# Mutating a minibinder against a Solibacillus heme oxygenase

Target, a heme oxygenase from an unclassified Solibacillus: MYTVTNRILVKKGMGHKMAPAFTSGKALLNWGGFHKVEVNVCTQDEAHDEMNVMMYWDTLEQFEAWRASDDFKAAHSRGSEGSGGHGESPVISNRVVISEIVAVLA

Starting binder, 77 residues: MKKKRKRRLRMEYRAKVKNGEESWADAFMAIQDMALDGQEEAERRGIKNYELELNIYFDEEENEYDIVLRVYEIEEE

Computed backbone of the complex, before any changes:
Amino acid sequence: MYTVTNRILVKKGMGHKMAPAFTSGKALLNWGGFHKVEVNVCTQDEAHDEMNVMMYWDTLEQFEAWRASDDFKAAHSRGSEGSGGHGESPVISNRVVISEIVAVLA
Amino acid sequence: MKKKRKRRLRMEYRAKVKNGEESWADAFMAIQDMALDGQEEAERRGIKNYELELNIYFDEEENEYDIVLRVYEIEEE
């Protein structure tokens, strides 16, 4: 089993406010190999909150199949340039980490 | 003698997400996809020290979110 974790830094105070929305999509529940998505929030850093959006998959091949799906692509449009809003963005940075679960104590 | 840390823009990725009840779930999918693309390209190019900068802006005229992910190479001396 694999985790795909999107580690998102957000402005201080925004982690708990934003996190619930990232589990609102239900279409993912129907994909083969998908187990769950959970979001944890780390508030230990005084300058930022960190949201970790963790997906659990049987195999990476199944995750990549979802990523390549028409449903995934239809949820957003990739483009070249925005004519852009402006103002303050609540997100700062992110990094995606893919890991294999090799041991569990439960 | 230590100089100020510098960063250099290497790649930029953009996505748009329509405003709605699932906008943030859709934004998460876009952010994840763009981050994987950027991380894979940085590794392919041999960029060993990099960071991702992420911004989400609301476009009132189009009623949508504009998402920008930038990959910066970090230069240290």

The binder's first helix lay across a largely hydrophobic target surface that included F22, F63, F72 and V96, with R67 and R78 alongside. Its strands met the target's glycine-rich loop and the following strand, from H76 to N94.

All structures and binding outcomes here were computed, and none was measured experimentally. Each variant was compared with the parent, meaning the best design up to that point.

## 1. Q39M + F58K

The Q39M + F58K mutant was predicted to bind far less avidly than the parent, and it had no reliable pose. Binder Q39, in the first helix, had hydrogen-bonded to the backbone of target V96, which methionine's side chain cannot do in the same way. Binder F58 had only grazed target G85 and H86, but either mutation could have been responsible.

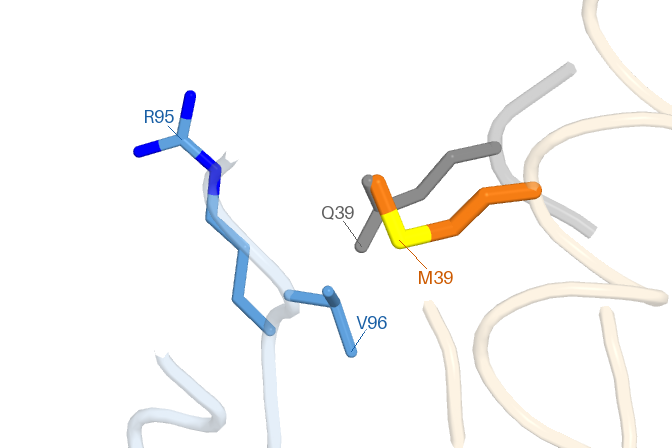
Q39M is shown near target R95 and V96, with the old side chain gray, the new one orange and target residues blue. Here and below, any dashes link polar atoms that lie close in one sampled model; the discussion ignores those that don't recur across predictions.

## 2. E51F + I56V

The computed effect of E51F + I56V on binding was favorable. Both positions lay in the binder's second strand. Residue 51 had no lasting target contact before or after, while V56 kept isoleucine's backbone hydrogen bond to target S89 and its contact with V91. Binder E40 also came near target E64, a like charge. These contacts did not explain the gain. The variant became the parent.

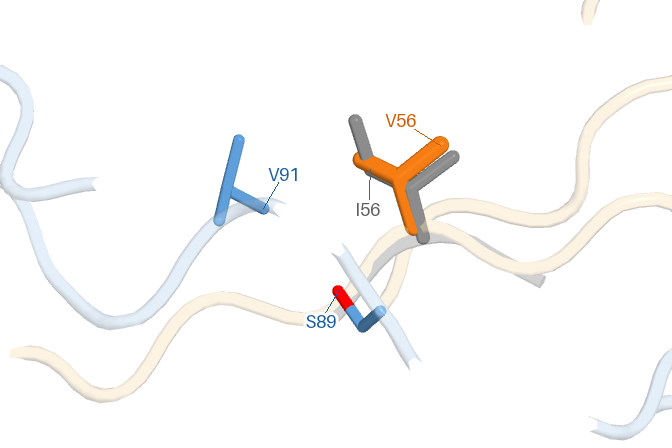
I56V is shown beside target S89 and V91.

## 3. K16E + Q39I

In our computational screen, K16E + Q39I was predicted to weaken binding sharply, leaving no dependable pose. Binder K16, in the first strand, had paired its backbone with target S77 and touched S80. Glutamate reversed its charge, while isoleucine removed the amide that bonded to target V96. The two effects could not be separated.

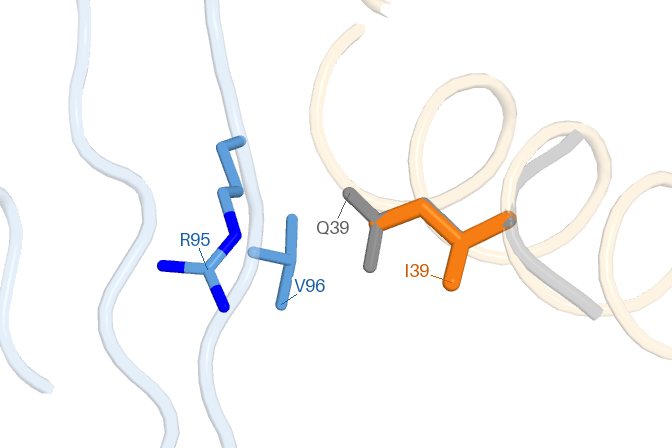
Q39I is shown near target R95 and V96, with the variant overlaid on the parent's pose.

## 4. D33N

Think of D33N as a major downgrade to predicted binding. From the first helix, binder D33 had formed salt bridges with target R67 and R78 and rested against F72. Asparagine, similar in shape but uncharged, hydrogen-bonded to target D70 instead. Binder R14, K16 and V17 also lost their hold on target G79, S77 and H76. The negative charge therefore appeared to anchor this whole side of the interface.

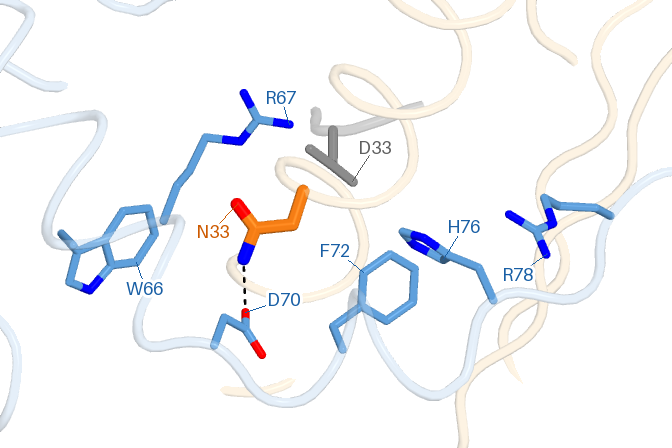
D33N is shown among target R67, D70, F72 and R78.

## 5. L36Y + N55L

The L36Y + N55L mutant was expected to bind much more weakly than the parent, and no trustworthy pose emerged. Binder L36 had nestled against target F63, R67 and V96, where tyrosine may have been too bulky. Losing binder N55, which had touched target S89, could also have contributed.

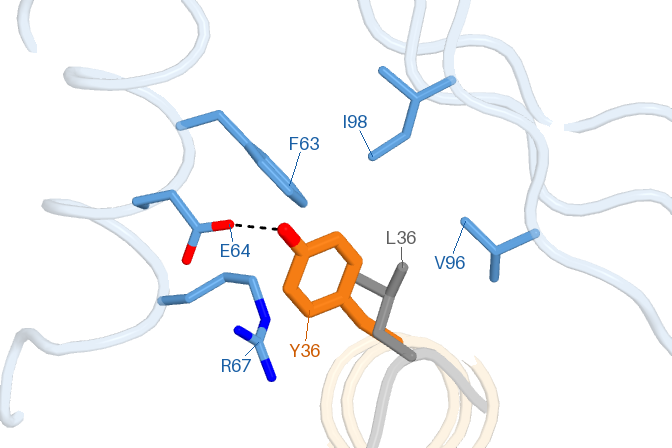
L36Y is shown with target F63, R67 and V96.

## 6. F28N + L54T

The modelled effect of F28N + L54T on binding was favorable. In the helix, binder N28 gave up phenylalanine's contact with target M55, stayed against F22 and V53, and gained a hydrogen bond to N6. In the second strand, binder T54 kept leucine's backbone pairing with target I92 and contacts with V91 and S93, and added hydrogen bonds to the backbone and side chain of N94.

Each smaller, polar residue had thus found a target asparagine to bond with, a plausible source of the gain, though neither mutation was tested alone. Elsewhere, binder E22, W24 and I31 gained contacts with target S24, V91 and I8, respectively, and binder E40 no longer sat near target E64. Both mutations were carried forward.

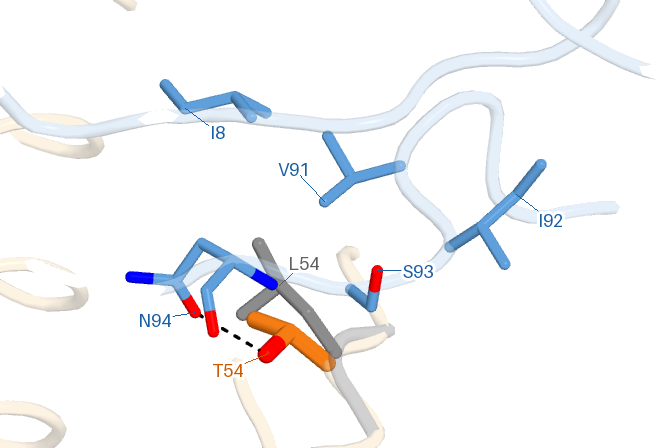
L54T is shown beside target V91, I92, S93 and N94.

## 7. Y50F

Y50F was predicted to leave binding essentially unchanged. Binder Y50, in the second strand, had only brushed target R95, and phenylalanine made no persistent contact. The hydroxyl apparently contributed little, and the parent was retained.

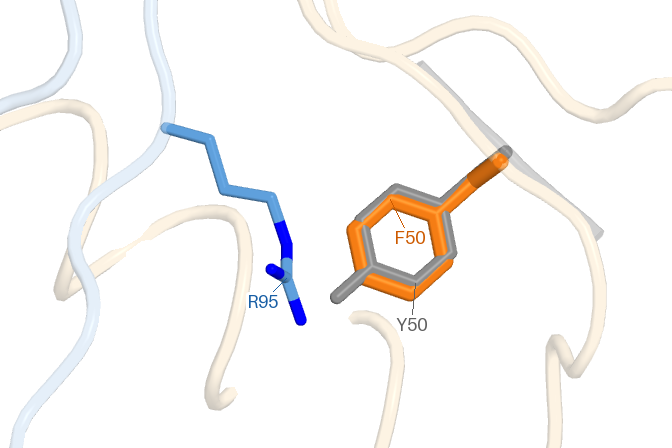
Y50F is shown near target R95.

## 8. Q32N + L36P

Think of Q32N + L36P as a severe downgrade to computed binding, with no credible pose. Both helix positions had leaned on target F63 and V96, and binder L36 on R67 too. Proline lacks the backbone NH that a helix needs for hydrogen bonding, making it the likelier cause, although this pair alone could not show that.

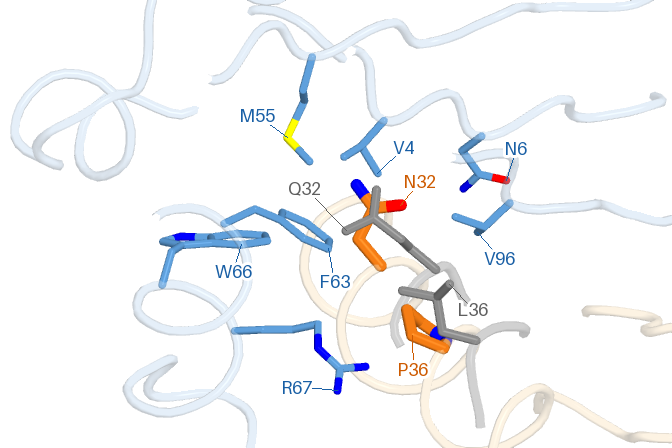
Q32N + L36P is shown with target F63, R67 and V96.

## 9. M29L

The M29L mutant was expected to bind about as well as the parent. Leucine kept this helix position against target W66 and F72 but no longer reached A75, while binder N28 gained a backbone hydrogen bond to target N6. Either hydrophobic side chain seemed to suit the aromatic patch, and M29 stayed.

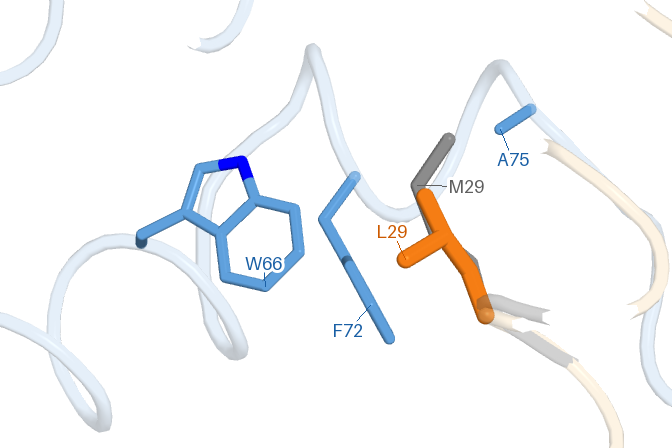
M29L is shown against target W66, F72 and A75.

## 10. N28K

The predicted effect of N28K on binding was detrimental. Lysine still touched target F22 and V53, but traded the hydrogen bond with N6 for one to the F22 backbone. Binder A25 gained a target contact, while E22, W24 and M29 each lost one. A long, charged side chain probably fitted this largely nonpolar spot less well than a compact amide.

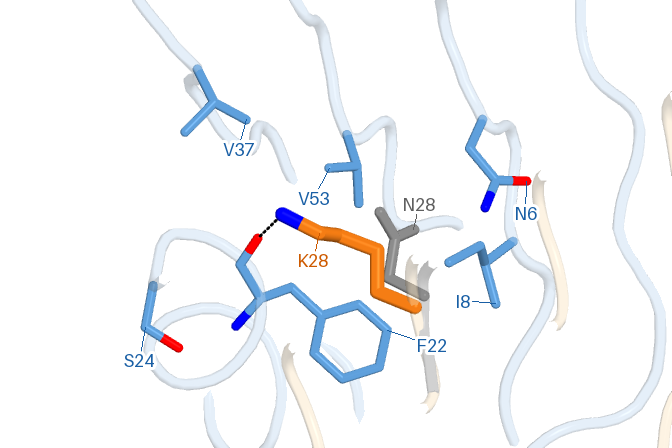
N28K is shown near target N6, F22 and V53.

## 11. Q32N + E60Y

In the computational screen, Q32N + E60Y left predicted binding about the same. The shorter binder N32 kept target V96 and exchanged F63 for N6. Binder loop position 60 had no stable target contact either way. The variant was not kept, but its tolerance of N32 pointed to proline as the problem in variant 8.

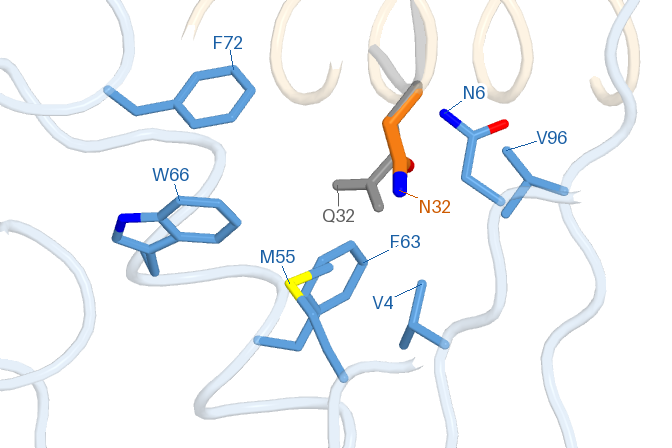
Q32N is shown with target N6, F63 and V96.

## 12. E21D + E22Q

Think of E21D + E22Q as neutral for predicted binding. In the loop before the binder's helix, residue 21 skimmed target S24 before and after. Binder E22 had rested on target S24 and G25, whereas glutamine only grazed them and K26. Binder R14 gained contact with target G82. The loop seemed to tolerate conservative changes, and the parent stood.

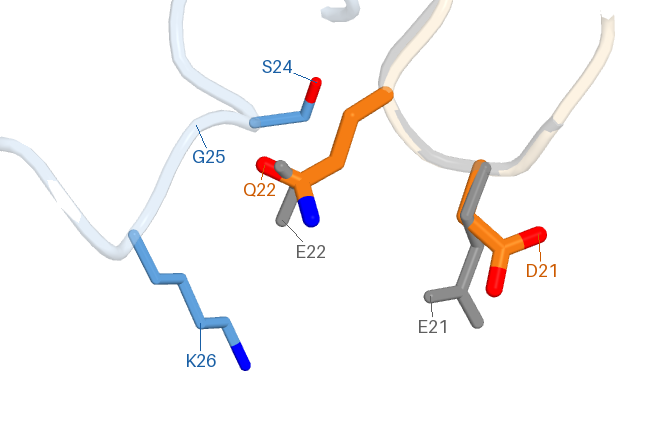
E21D + E22Q is shown beside target S24, G25 and K26.

## 13. Y57Q

The Y57Q mutant was predicted to bind much as the parent did. Binder Y57, in the second strand, had lain against target G85 and S89, while glutamine hydrogen-bonded to the G85 backbone and touched G87. Binder N55 moved its hydrogen bond from target V91 to G87, and binder I31 lost target I8 and N94. Gains and losses may have cancelled, and Y57 was retained.

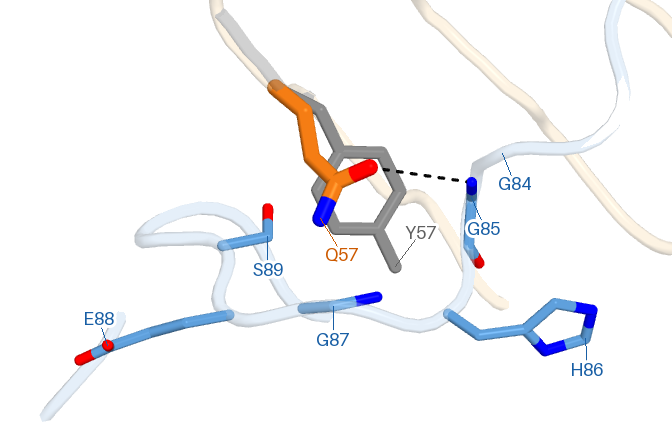
Y57Q is shown along the target loop from G84 to S89.

## 14. E22L + V56N

The computed effect of E22L + V56N on binding was strongly detrimental, and the pose became uncertain. Binder position 56 had contacted target V91 as either isoleucine or valine. Asparagine is more polar and less suited to a strand, so it may have disturbed that contact and the backbone bond to target S89. E22L, beside target S24 and G25, could not be ruled out.

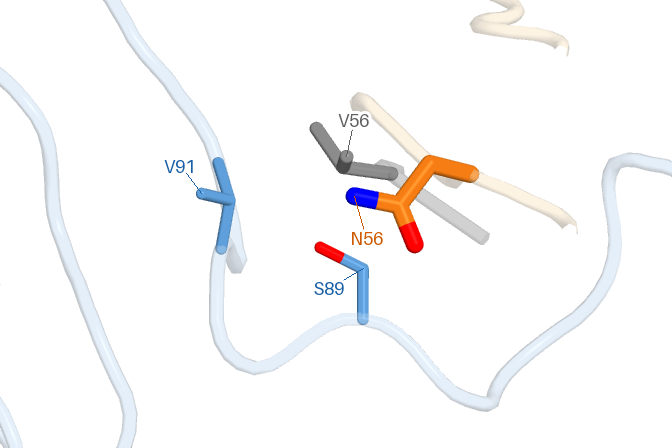
V56N is shown beside target S89 and V91.

## 15. E22D + L36P

E22D + L36P was predicted to weaken binding greatly, with no convincing pose. E22D merely shortened a binder loop residue that touched target S24 and G25. L36P, shared with variant 8, more probably did the damage by distorting the helix where it met target F63, R67 and V96.

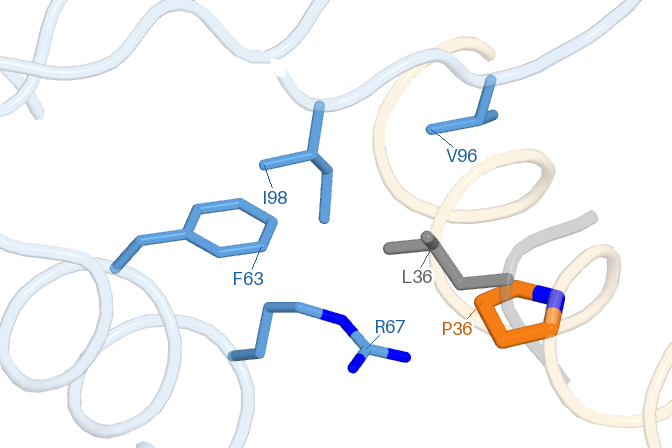
L36P is shown with target F63, R67 and V96.

## 16. A15T + Q32F

Think of A15T + Q32F as a large downgrade to modelled binding, with no well-defined pose. Binder A15, in the first strand, had only lightly touched target H76, S77 and R78. Position 32 had accepted glutamine or asparagine, so a rigid ring may have crowded target F63 and V96, though the threonine might also have mattered.

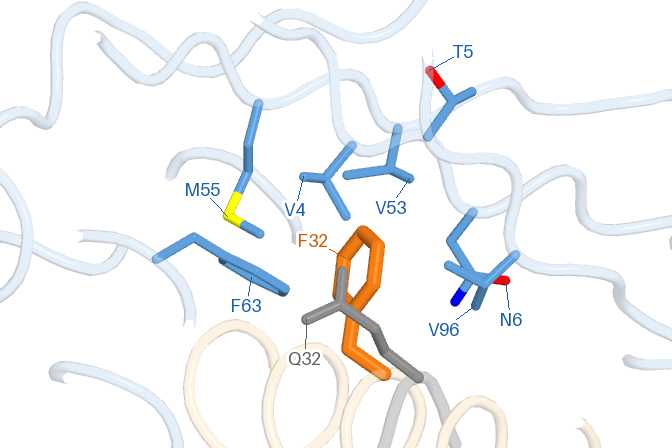
Q32F is shown among target N6, M55, F63 and V96.

## 17. Q39L

The Q39L mutant was expected to bind far less avidly than the parent. The hydrogen bond to target V96 disappeared and the binder shifted, placing L39 against target K17 and M18. Binder I31 lost target I8 and N94, and binder Q32 lost F63. This single mutation, consistent with variants 1 and 3, suggested that the glutamine's amide helped hold the helix in place.

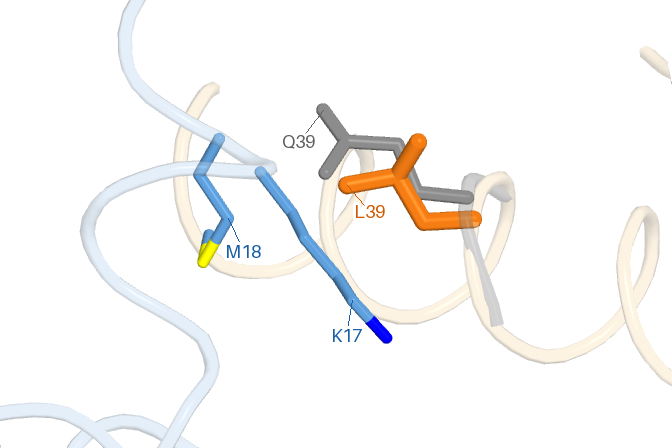
Q39L is shown near target K17 and M18, with the parent overlaid on the variant's pose.

## 18. D26N

The predicted effect of D26N on binding was favorable. This binder helix residue touched target A75 before and after, so the contacts offered no explanation. Unlike D33, it had formed no salt bridge, and a neutral amide may have been easier to place against a nonpolar alanine. The variant became the parent.

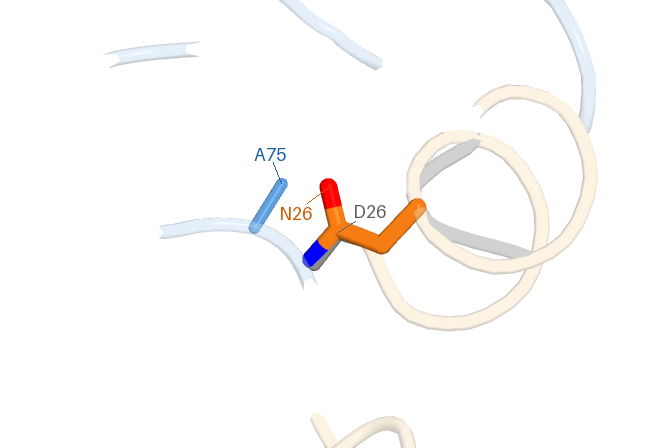
D26N is shown beside target A75.

## 19. I31M

In our computational screen, I31M was predicted to strengthen binding. This helix position kept its contact and backbone hydrogen bond with target N94 but exchanged I8 for F22. Flexible, unbranched methionine may have fitted the aromatic ring better. Binder L52 traded its contact with target N94 for a backbone hydrogen bond to S93, and binder N55 lost its bond to target V91. The mutation was kept.

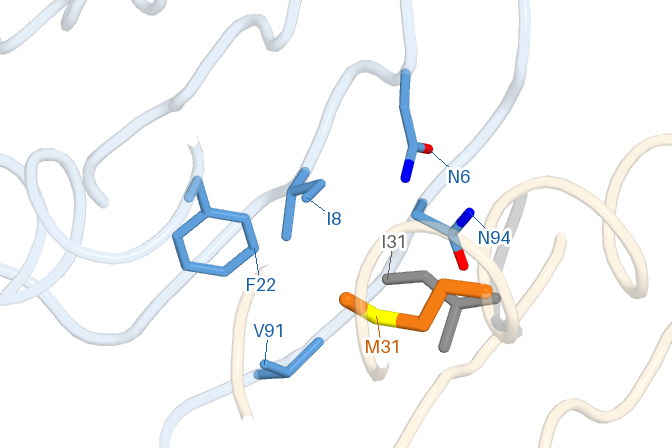
I31M is shown with target I8, F22 and N94.

## What this target wants from a binder

The best design carried D26N + F28N + I31M + E51F + L54T + I56V and was predicted to bind far better than the starting binder, with a confidently modelled interface.

Final sequence: MKKKRKRRLRMEYRAKVKNGEESWANANMAMQDMALDGQEEAERRGIKNYFLETNVYFDEEENEYDIVLRVYEIEEE

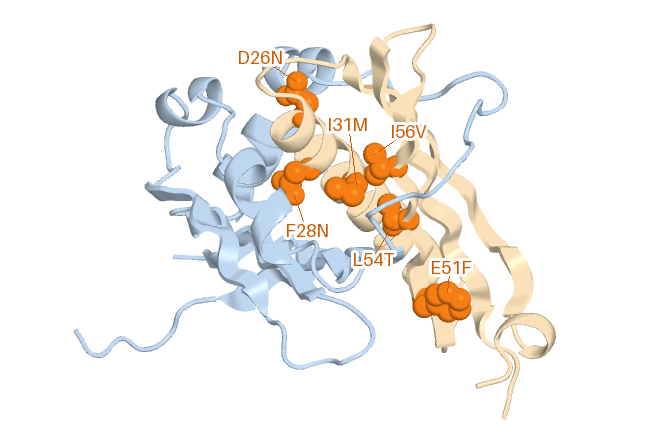
The final complex is shown with the target pale blue, the binder pale orange and side chains that differ from the start as orange spheres.

The predictions favored an intact binder helix with two polar anchors: a negative charge at position 33 for target R67 and R78, and glutamine at 39 for the backbone of target V96. Binder D37 shared those arginines but was never varied. On the hydrophobic surface, they favored methionine at 31 against target F22, methionine or leucine at 29 against W66 and F72, and retaining leucine at 36 against F63 and V96. Neutral amides suited binder positions 26 and 32.

Small polar residues at binder positions 28 and 54, bonding to target N6 and N94, were favored as a pair. The best models also kept valine at 56 against target V91 and the backbone pairing of binder R14, K16 and T54 with the target. Binder positions 21, 50, 57 and 60 tolerated the changes tried.

The predictions argued against neutralizing binder D33, making 39 hydrophobic or placing lysine at 28. With less certainty, because these came only in pairs, they also disfavored proline or tyrosine at 36, phenylalanine at 32 and asparagine at 56.